# Fitting a nanobody to a strand-and-loop site on a UPF0235 protein

A phenylalanine, sitting beside a histidine in a loop, marks one end of this site, and the rest lies mostly along neighboring strands. The target is the UPF0235 protein DRG39_03275 from a Deltaproteobacteria bacterium, and the binder is a 121-residue nanobody. Every structure and every effect on binding described here is computed, not measured.

Target sequence: MALLRVRVIPKASKQQIIREGDRVKIKLVSPPQDGRANKELKQLLSKRLKIPKSNIKIVSGEHFREKNISIHGLSLEEILERLG

Starting nanobody: QVQLQESGGGLVQPGGSLRLSCAASGRISGNYVSSWFRQAPGKEREFVAVANWRKGIIFYADSVQGRFTVSRDDAKNTVYLQMNSLKPEDTAVYYCAIEAYPGGDGYHAYWGQGTQVTVSA

Predicted starting complex, target first:
Amino acid sequence: MALLRVRVIPKASKQQIIREGDRVKIKLVSPPQDGRANKELKQLLSKRLKIPKSNIKIVSGEHFREKNISIHGLSLEEILERLG
Amino acid sequence: QVQLQESGGGLVQPGGSLRLSCAASGRISGNYVSSWFRQAPGKEREFVAVANWRKGIIFYADSVQGRFTVSRDDAKNTVYLQMNSLKPEDTAVYYCAIEAYPGGDGYHAYWGQGTQVTVSA
């Protein structure tokens, strides 16, 4: 289980993942309200990392742009490689 | 508004233990997230631990894994950081942070003022 640090930018024109060292910036199309951006975030990570959404949980920053995400089944190094 | 007050810091010898407390002055639900950070002079602020009490998820920085333990007492509106096997490298000001809904104010992040921990022979 690894802890991934993410900065989310909602209401973007398209989805985009940008690696910034040990942190990842993620542009999402959804607005931040009603958990929509958070749902899109988990869906995007699940697809890109090829793991079930149930292995992805927001640990902190649920309502903020800066988030810590727990990811089960991969090391942080593996996660950053697959996103990069 | 919620105010956080850290306590329990002090001077301790290497190998010793301290327990830090972070008491919240206002109401917070039992569904909050608590975090600990530390900052030594001339260094960047460093993540120590995070606990999502609703989801039951706790993470520690690699440098403290196995030595530090987070806990809470909801009746006292207080979170704790138990620090065992302290090393000189643990010397820093320790800050707590809480993300919560304090009645009526929406979802907020709150920070304490910090408490000094000094580990020296």

Numbering is sequential along each chain, without an antibody scheme. Initially, the binder's CDR2 lies against the target's strands, while CDR3 meets the loop carrying target His63 and Phe64. Substitutions always belong to the binder, and each step modifies the running best, initially the starting nanobody.

## Step 1

F59R replaces a CDR2 ring resting on target Met1, Ala2 and Leu3. In CDR3, Y101F removes a hydrogen bond to target His63, and Y107K replaces a ring against His63 and Phe64. Predicted binding worsens sharply. No reliable pose emerges; putting charges on two packing surfaces may be costly.

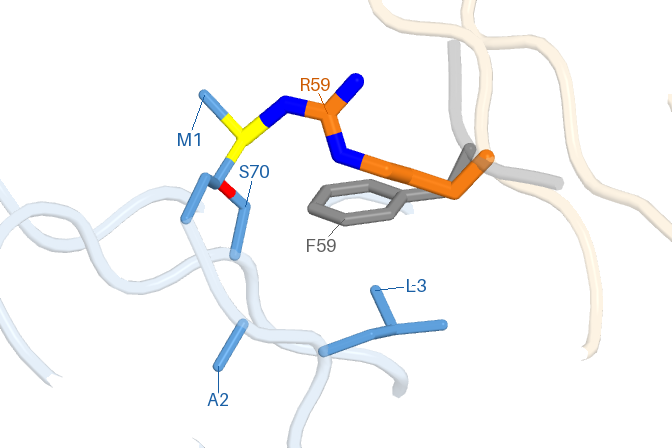
F59R beside target Met1, Ala2, Leu3 and Ser70, with the old side chain gray, the new one orange and target residues blue. Here and below, any dashes link polar atoms that lie close in one sampled model; the text follows the consensus of the predictions, so the two can differ.

## Step 2

R54S changes a CDR2 residue without steady contact, while Y101F and Y107L replace both tyrosines touching target His63. The computed call is unfavorable. The placement is uncertain, so the cause remains open.

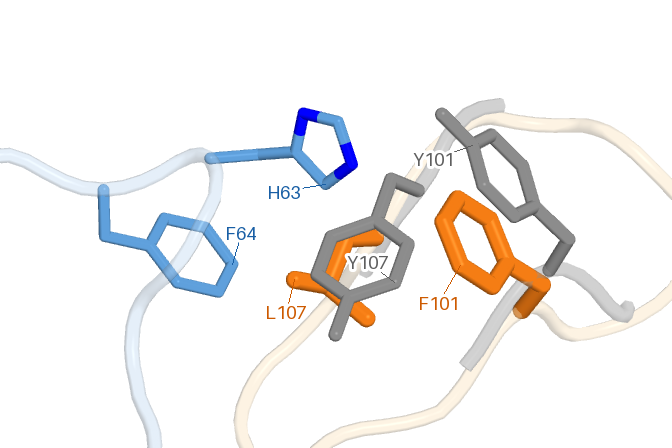
Y107L and Y101F near target His63 and Phe64.

## Step 3

K55V removes a CDR2 hydrogen bond to the backbone of target Ile58. I57V shortens a neighbor lying on target Lys57 and Val59, and Y107V removes the ring against the loop. Following these substitutions, the nanobody is predicted to bind much more weakly. No dependable pose remains, perhaps because three contacts shrink at once.

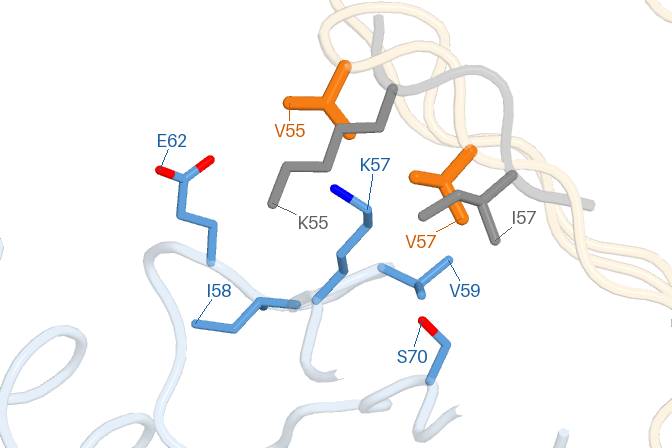
I57V and K55V near target Lys57, Ile58 and Val59.

## Step 4

F59Y adds a hydroxyl to the ring on the target's first three residues, and Y107M puts a flexible chain in place of the ring on target His63 and Phe64. Modelled binding worsens. Without a trustworthy pose, contacts cannot explain the loss.

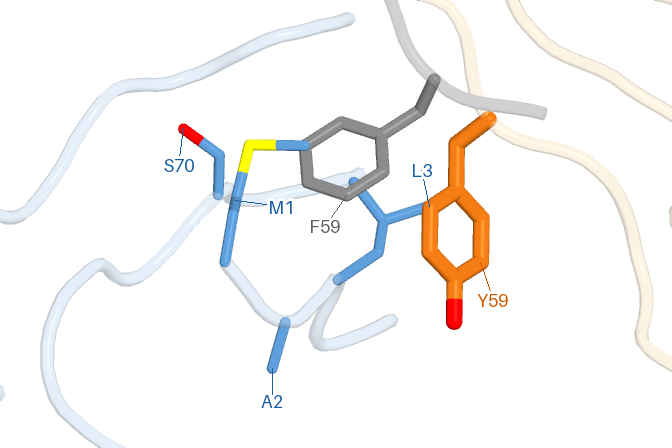
F59Y beside target Met1, Ala2, Leu3 and Ser70.

## Step 5

K55L gives up the hydrogen bond to target Ile58, and A109R lengthens a small CDR3 residue touching target Phe64. The predicted effect is favorable, and this variant becomes the running best.

Leu55 only grazes target Lys57 and Ile58, while Arg109 keeps the Phe64 contact. Arginine may cover that ring better, and removing a positive charge near target Lys57 may help, but the two effects cannot be separated.

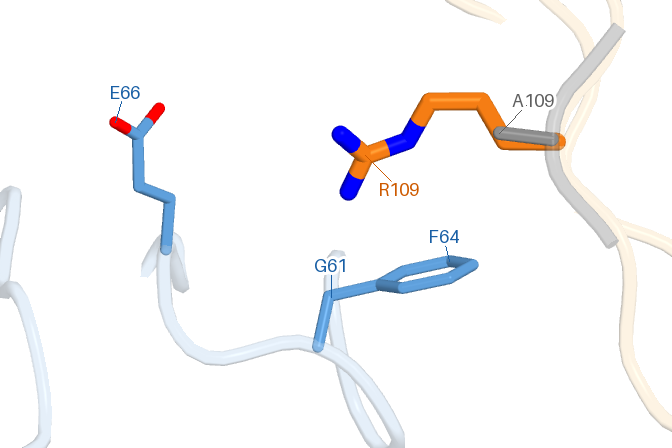
A109R near target Gly61, Phe64 and Glu66.

## Step 6

F59V shrinks the ring on the target's N-terminus, which now also reaches target Ser70. E99A removes a CDR3 glutamate that touches target Ser60 and Phe64 and hydrogen-bonds to the Gly61 backbone. Y101H alters the partner of target His63. The nanobody is then expected to bind far more weakly. Its pose is unresolved, plausibly because both ends of the interface lose support.

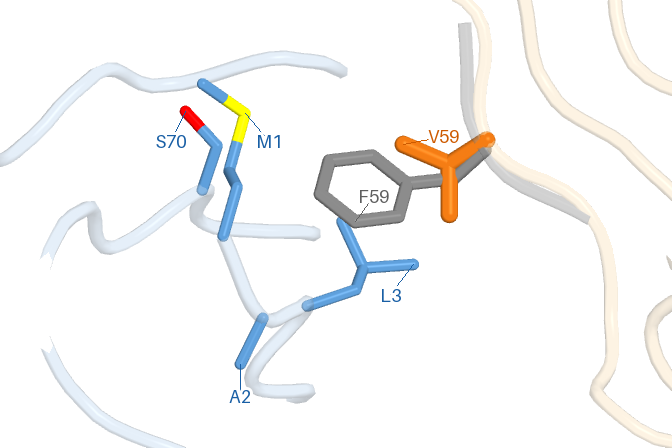
F59V, laid onto the earlier pose, beside target Met1, Ala2, Leu3 and Ser70.

## Step 7

N52T replaces a CDR2 asparagine that lies on target Val59 and hydrogen-bonds to its backbone. L55I alters the light contact with target Lys57 and Ile58, and R109Q shortens the chain on target Phe64. Predicted binding worsens greatly. No reliable pose is found; one possibility is that threonine cannot reach the backbone as asparagine does.

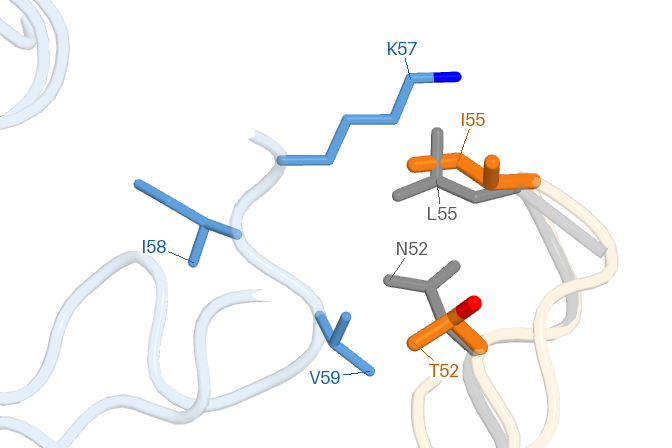
N52T and L55I, laid onto the earlier pose, near target Lys57, Ile58 and Val59.

## Step 8

G30S changes a CDR1 position without steady contact. Y107P replaces the ring on target His63 and Phe64, and H108G strips a side chain that brushes Phe64. The computed verdict is favorable, and all three join the running best.

Pro107 touches only target His63, Gly108 still brushes Phe64, and Ser30 makes no lasting contact. With no new contacts to explain the gain, a better CDR3 shape, set by rigid proline and flexible glycine, is a reasonable guess.

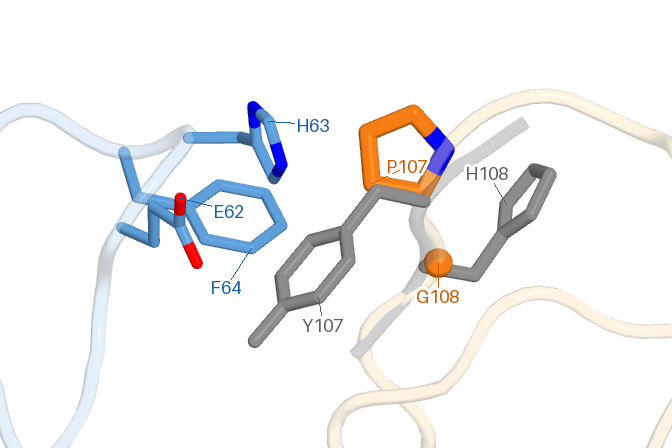
Y107P and H108G near target Glu62, His63 and Phe64.

## Step 9

Y101W enlarges the ring that packs against and hydrogen-bonds to target His63. G108R and R109Y change the residues that respectively brush and rest on target Phe64. Afterward, modelled binding is weaker.

Trp101 keeps the packing but loses the hydrogen bond, the Phe64 contacts persist, and binder Glu99 gains a bond to the target Glu62 backbone. The added bulk may suit this loop poorly.

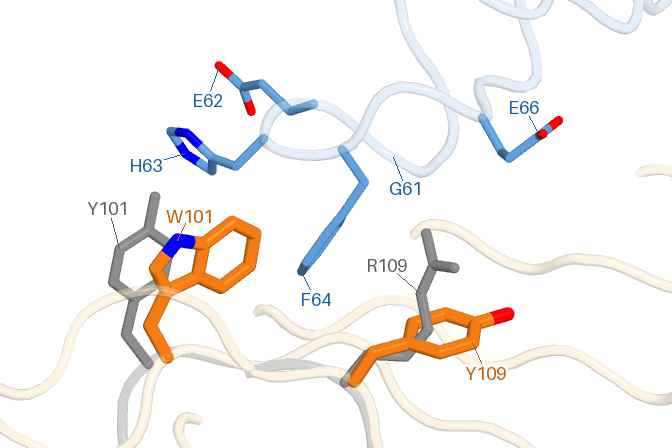
Y101W and R109Y near target His63, Phe64 and Glu66.

## Step 10

V50L and I57L reshape two CDR2 residues on target Val59, the latter also touching Lys57. E99L replaces the glutamate bonded to the target Gly61 backbone. Predicted binding falls steeply. The pose is uncertain, though a leucine side chain cannot supply that hydrogen bond.

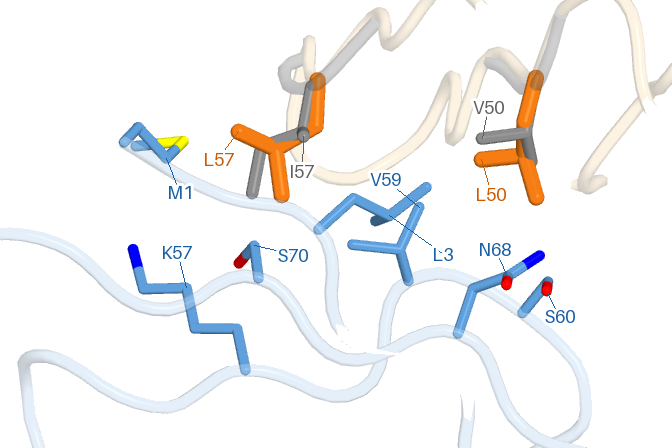
I57L and V50L, laid onto the earlier pose, near target Leu3, Lys57, Val59 and Asn68.

## Step 11

V33P changes the CDR1 residue on target Ser60, and P107H replaces the proline on target His63. The computed call is unfavorable. Pro33 retains its contact, but His107 has no steady partner, so losing the proline's fit may contribute.

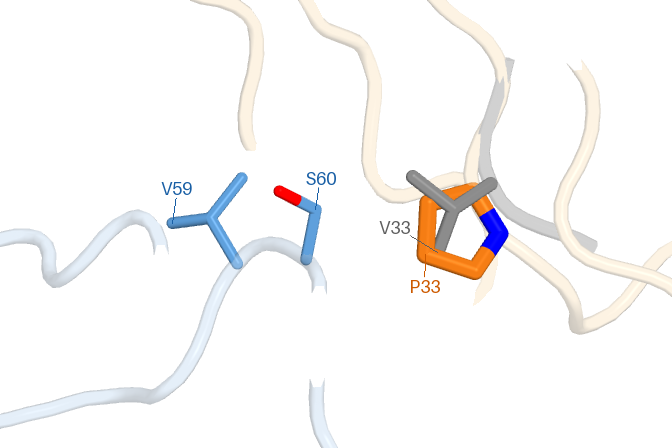
V33P near target Val59 and Ser60.

## Step 12

Y101V removes the ring bonded to target His63, and R109V shortens the chain on target Phe64. The nanobody is predicted to bind about as strongly as before, and the running best stays.

Val101 loses steady contact, Val109 still meets target Phe64, and binder Glu99 gains the Glu62 backbone bond. The tyrosine appears dispensable, at least in this combination.

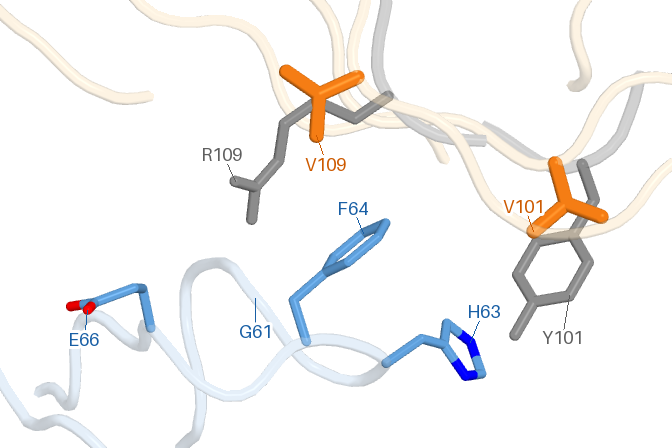
R109V and Y101V near target His63, Phe64 and Glu66.

## Step 13

I57L reshapes the contact with target Lys57 and Val59, F59A removes the ring on the target's N-terminus and Ser70, and P107T replaces the proline on target His63. Modelled binding worsens markedly.

Leu57 keeps only target Lys57, Ala59 keeps only Leu3, and Thr107 has no stable contact. This widespread loss of packing probably explains the drop.

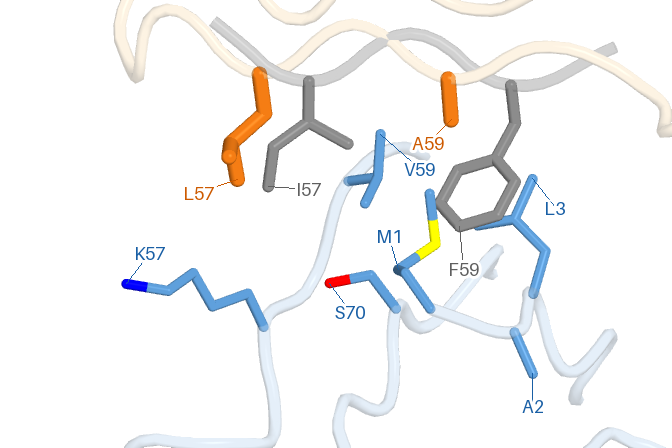
F59A and I57L near target Met1, Leu3, Lys57 and Val59.

## Step 14

L55E puts an acid where leucine grazes target Lys57 and Ile58, and Y101L replaces the ring on target His63. The predicted effect is strongly unfavorable.

Glu55 forms a salt bridge with target Lys57. Leu101 loses His63, which binder Pro102 now touches. Since Val101 also lost that contact without a net penalty, the contacts leave this result unexplained.

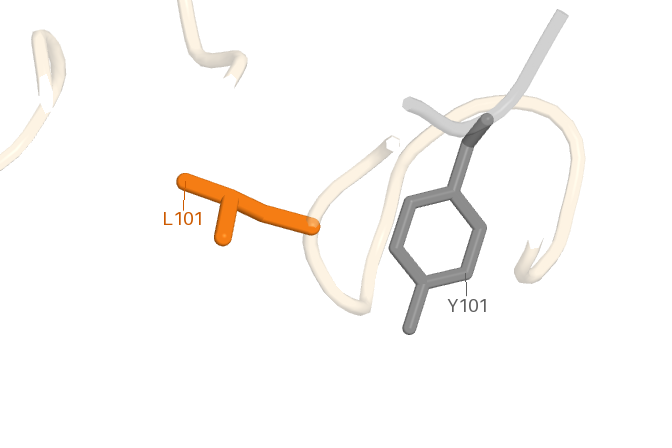
Y101L, with the old binder laid onto the new pose and no target residue close enough to draw.

## Step 15

V50S makes the contact with target Val59 polar, E99F replaces the glutamate bonded to the target loop, and Y101W enlarges the ring on target His63. Following these substitutions, computed binding is much weaker. No credible pose results; lost hydrophobic packing and a lost backbone bond could both contribute.

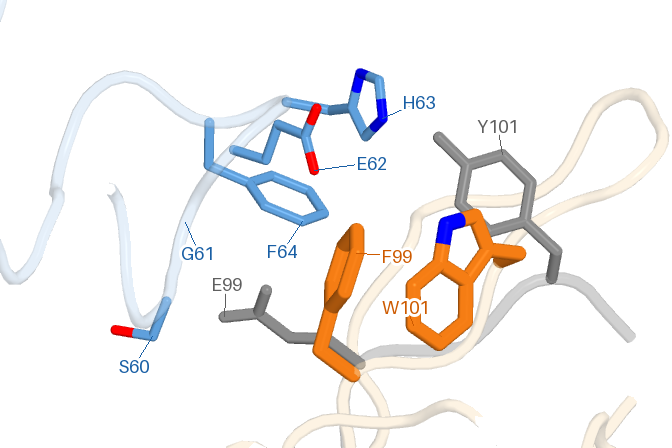
E99F and Y101W, laid onto the earlier pose, near target Ser60, Gly61, His63 and Phe64.

## Step 16

V50I enlarges the residue on target Val59, F59I replaces the ring on the target's N-terminus and Ser70, and G108Q adds a side chain near target Phe64. Predicted binding worsens.

Ile50 trades target Val59 for Asn68, Ile59 gains Val59 but loses Ala2 and Ser70, and Gln108 only skims Phe64. Binder Arg54 and Glu99 gain a salt bridge and a backbone bond, respectively, with target Glu62. These apparently cannot offset the rearranged packing.

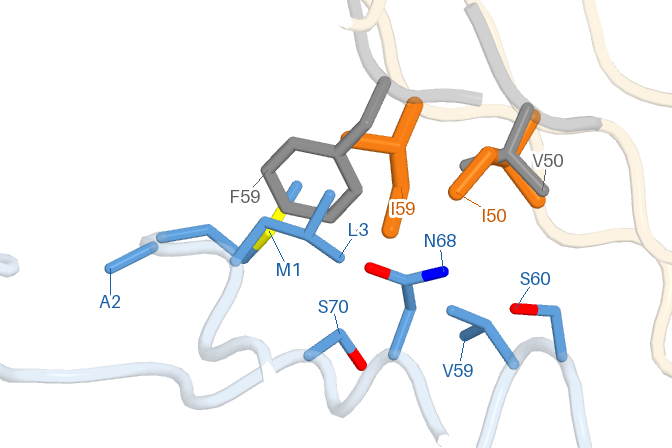
F59I and V50I near target Met1, Leu3, Val59 and Asn68.

## Step 17

F59Y adds a hydroxyl to the ring on target Met1, Ala2, Leu3 and Ser70, while P107H replaces the proline on target His63. The computed verdict is unfavorable. Tyr59 retains only Ala2 and Leu3, and His107 again lacks a steady partner. Either loss could be responsible.

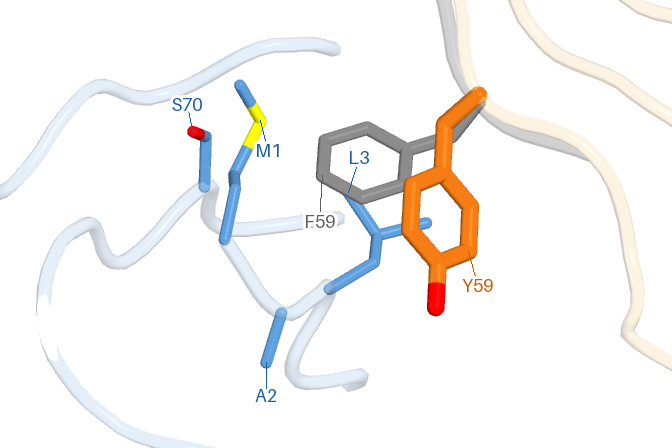
F59Y beside target Met1, Ala2, Leu3 and Ser70.

## Step 18

L55M changes the light contact with target Lys57 and Ile58, and F59M replaces the ring on the target's N-terminus and Ser70. Binding is expected to stay about as strong, leaving the running best unchanged.

Both methionines reproduce their predecessors' contacts. Binder position 59 therefore seems to need nonpolar reach more than an aromatic ring.

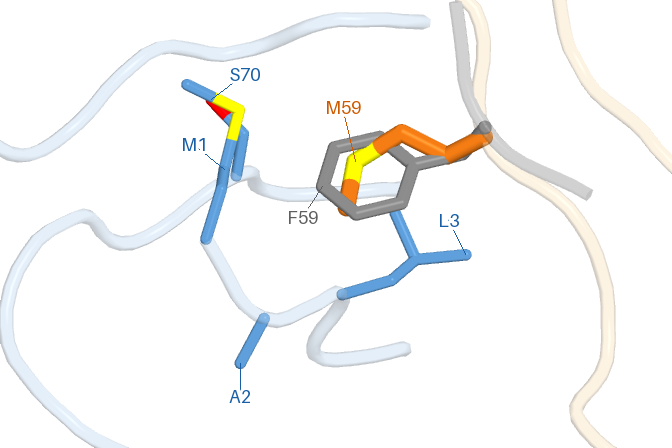
F59M beside target Met1, Ala2, Leu3 and Ser70.

## Step 19

V50I enlarges the residue on target Val59, Y101V removes the ring on target His63, and D105G removes a CDR3 charge without steady contact. Predicted binding improves, and this variant becomes the running best.

Ile50 now spans target Val59 and Asn68, while Val101 and Gly105 have no lasting partners. Broader strand packing is a plausible cause, although CDR3 changes too.

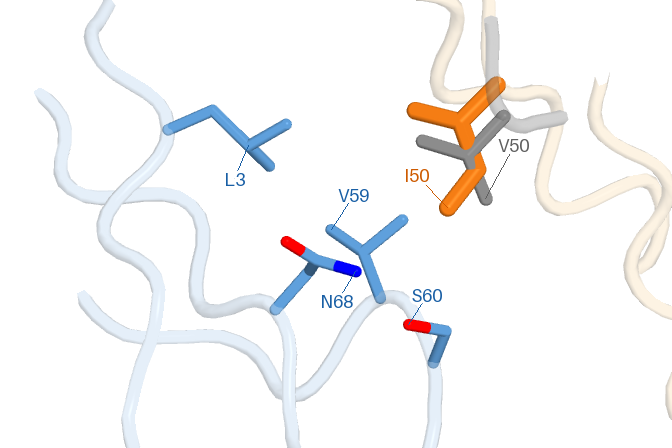
V50I near target Leu3, Val59, Ser60 and Asn68.

## What this target wants from a binder

The overall best comes from step 19 and carries G30S, V50I, K55L, Y101V, D105G, Y107P, H108G and A109R. It is predicted to bind far better than the start, with a confidently modelled interface.

Final nanobody: QVQLQESGGGLVQPGGSLRLSCAASGRISSNYVSSWFRQAPGKEREFVAIANWRLGIIFYADSVQGRFTVSRDDAKNTVYLQMNSLKPEDTAVYYCAIEAVPGGGGPGRYWGQGTQVTVSA

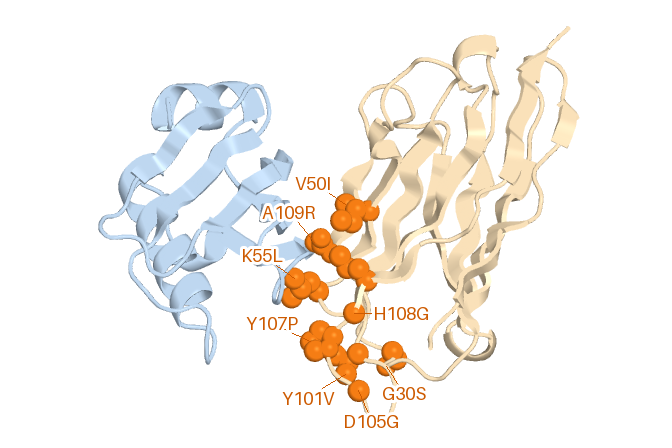
The final complex, with the target pale blue, the binder pale orange and side chains that differ from the start as orange spheres.

Along the strands, the predictions favor broad nonpolar coverage. Binder Phe59, or methionine there, spans target Met1, Ala2, Leu3 and Ser70, with framework Phe47 also on Leu3. Binder Ile50 and Ile57 cover target Val59, Leu55 rests on Lys57, and Val33 meets Ser60.

They also favor polar side chains that reach the target's backbone: binder Asn52 to Val59, and Glu99 to Gly61 and Glu62. At the loop, binder Pro107 fits target His63, while Arg109 lies on Phe64 and, in the final model, bonds to the Glu66 backbone. Binder positions 101 and 108 can be small.

The predictions argue against small or charged residues at binder position 59, replacing Asn52, Ile57, Glu99 or Pro107, and counting on an added salt bridge to improve the fit. Because every step combines substitutions, these preferences remain inferences.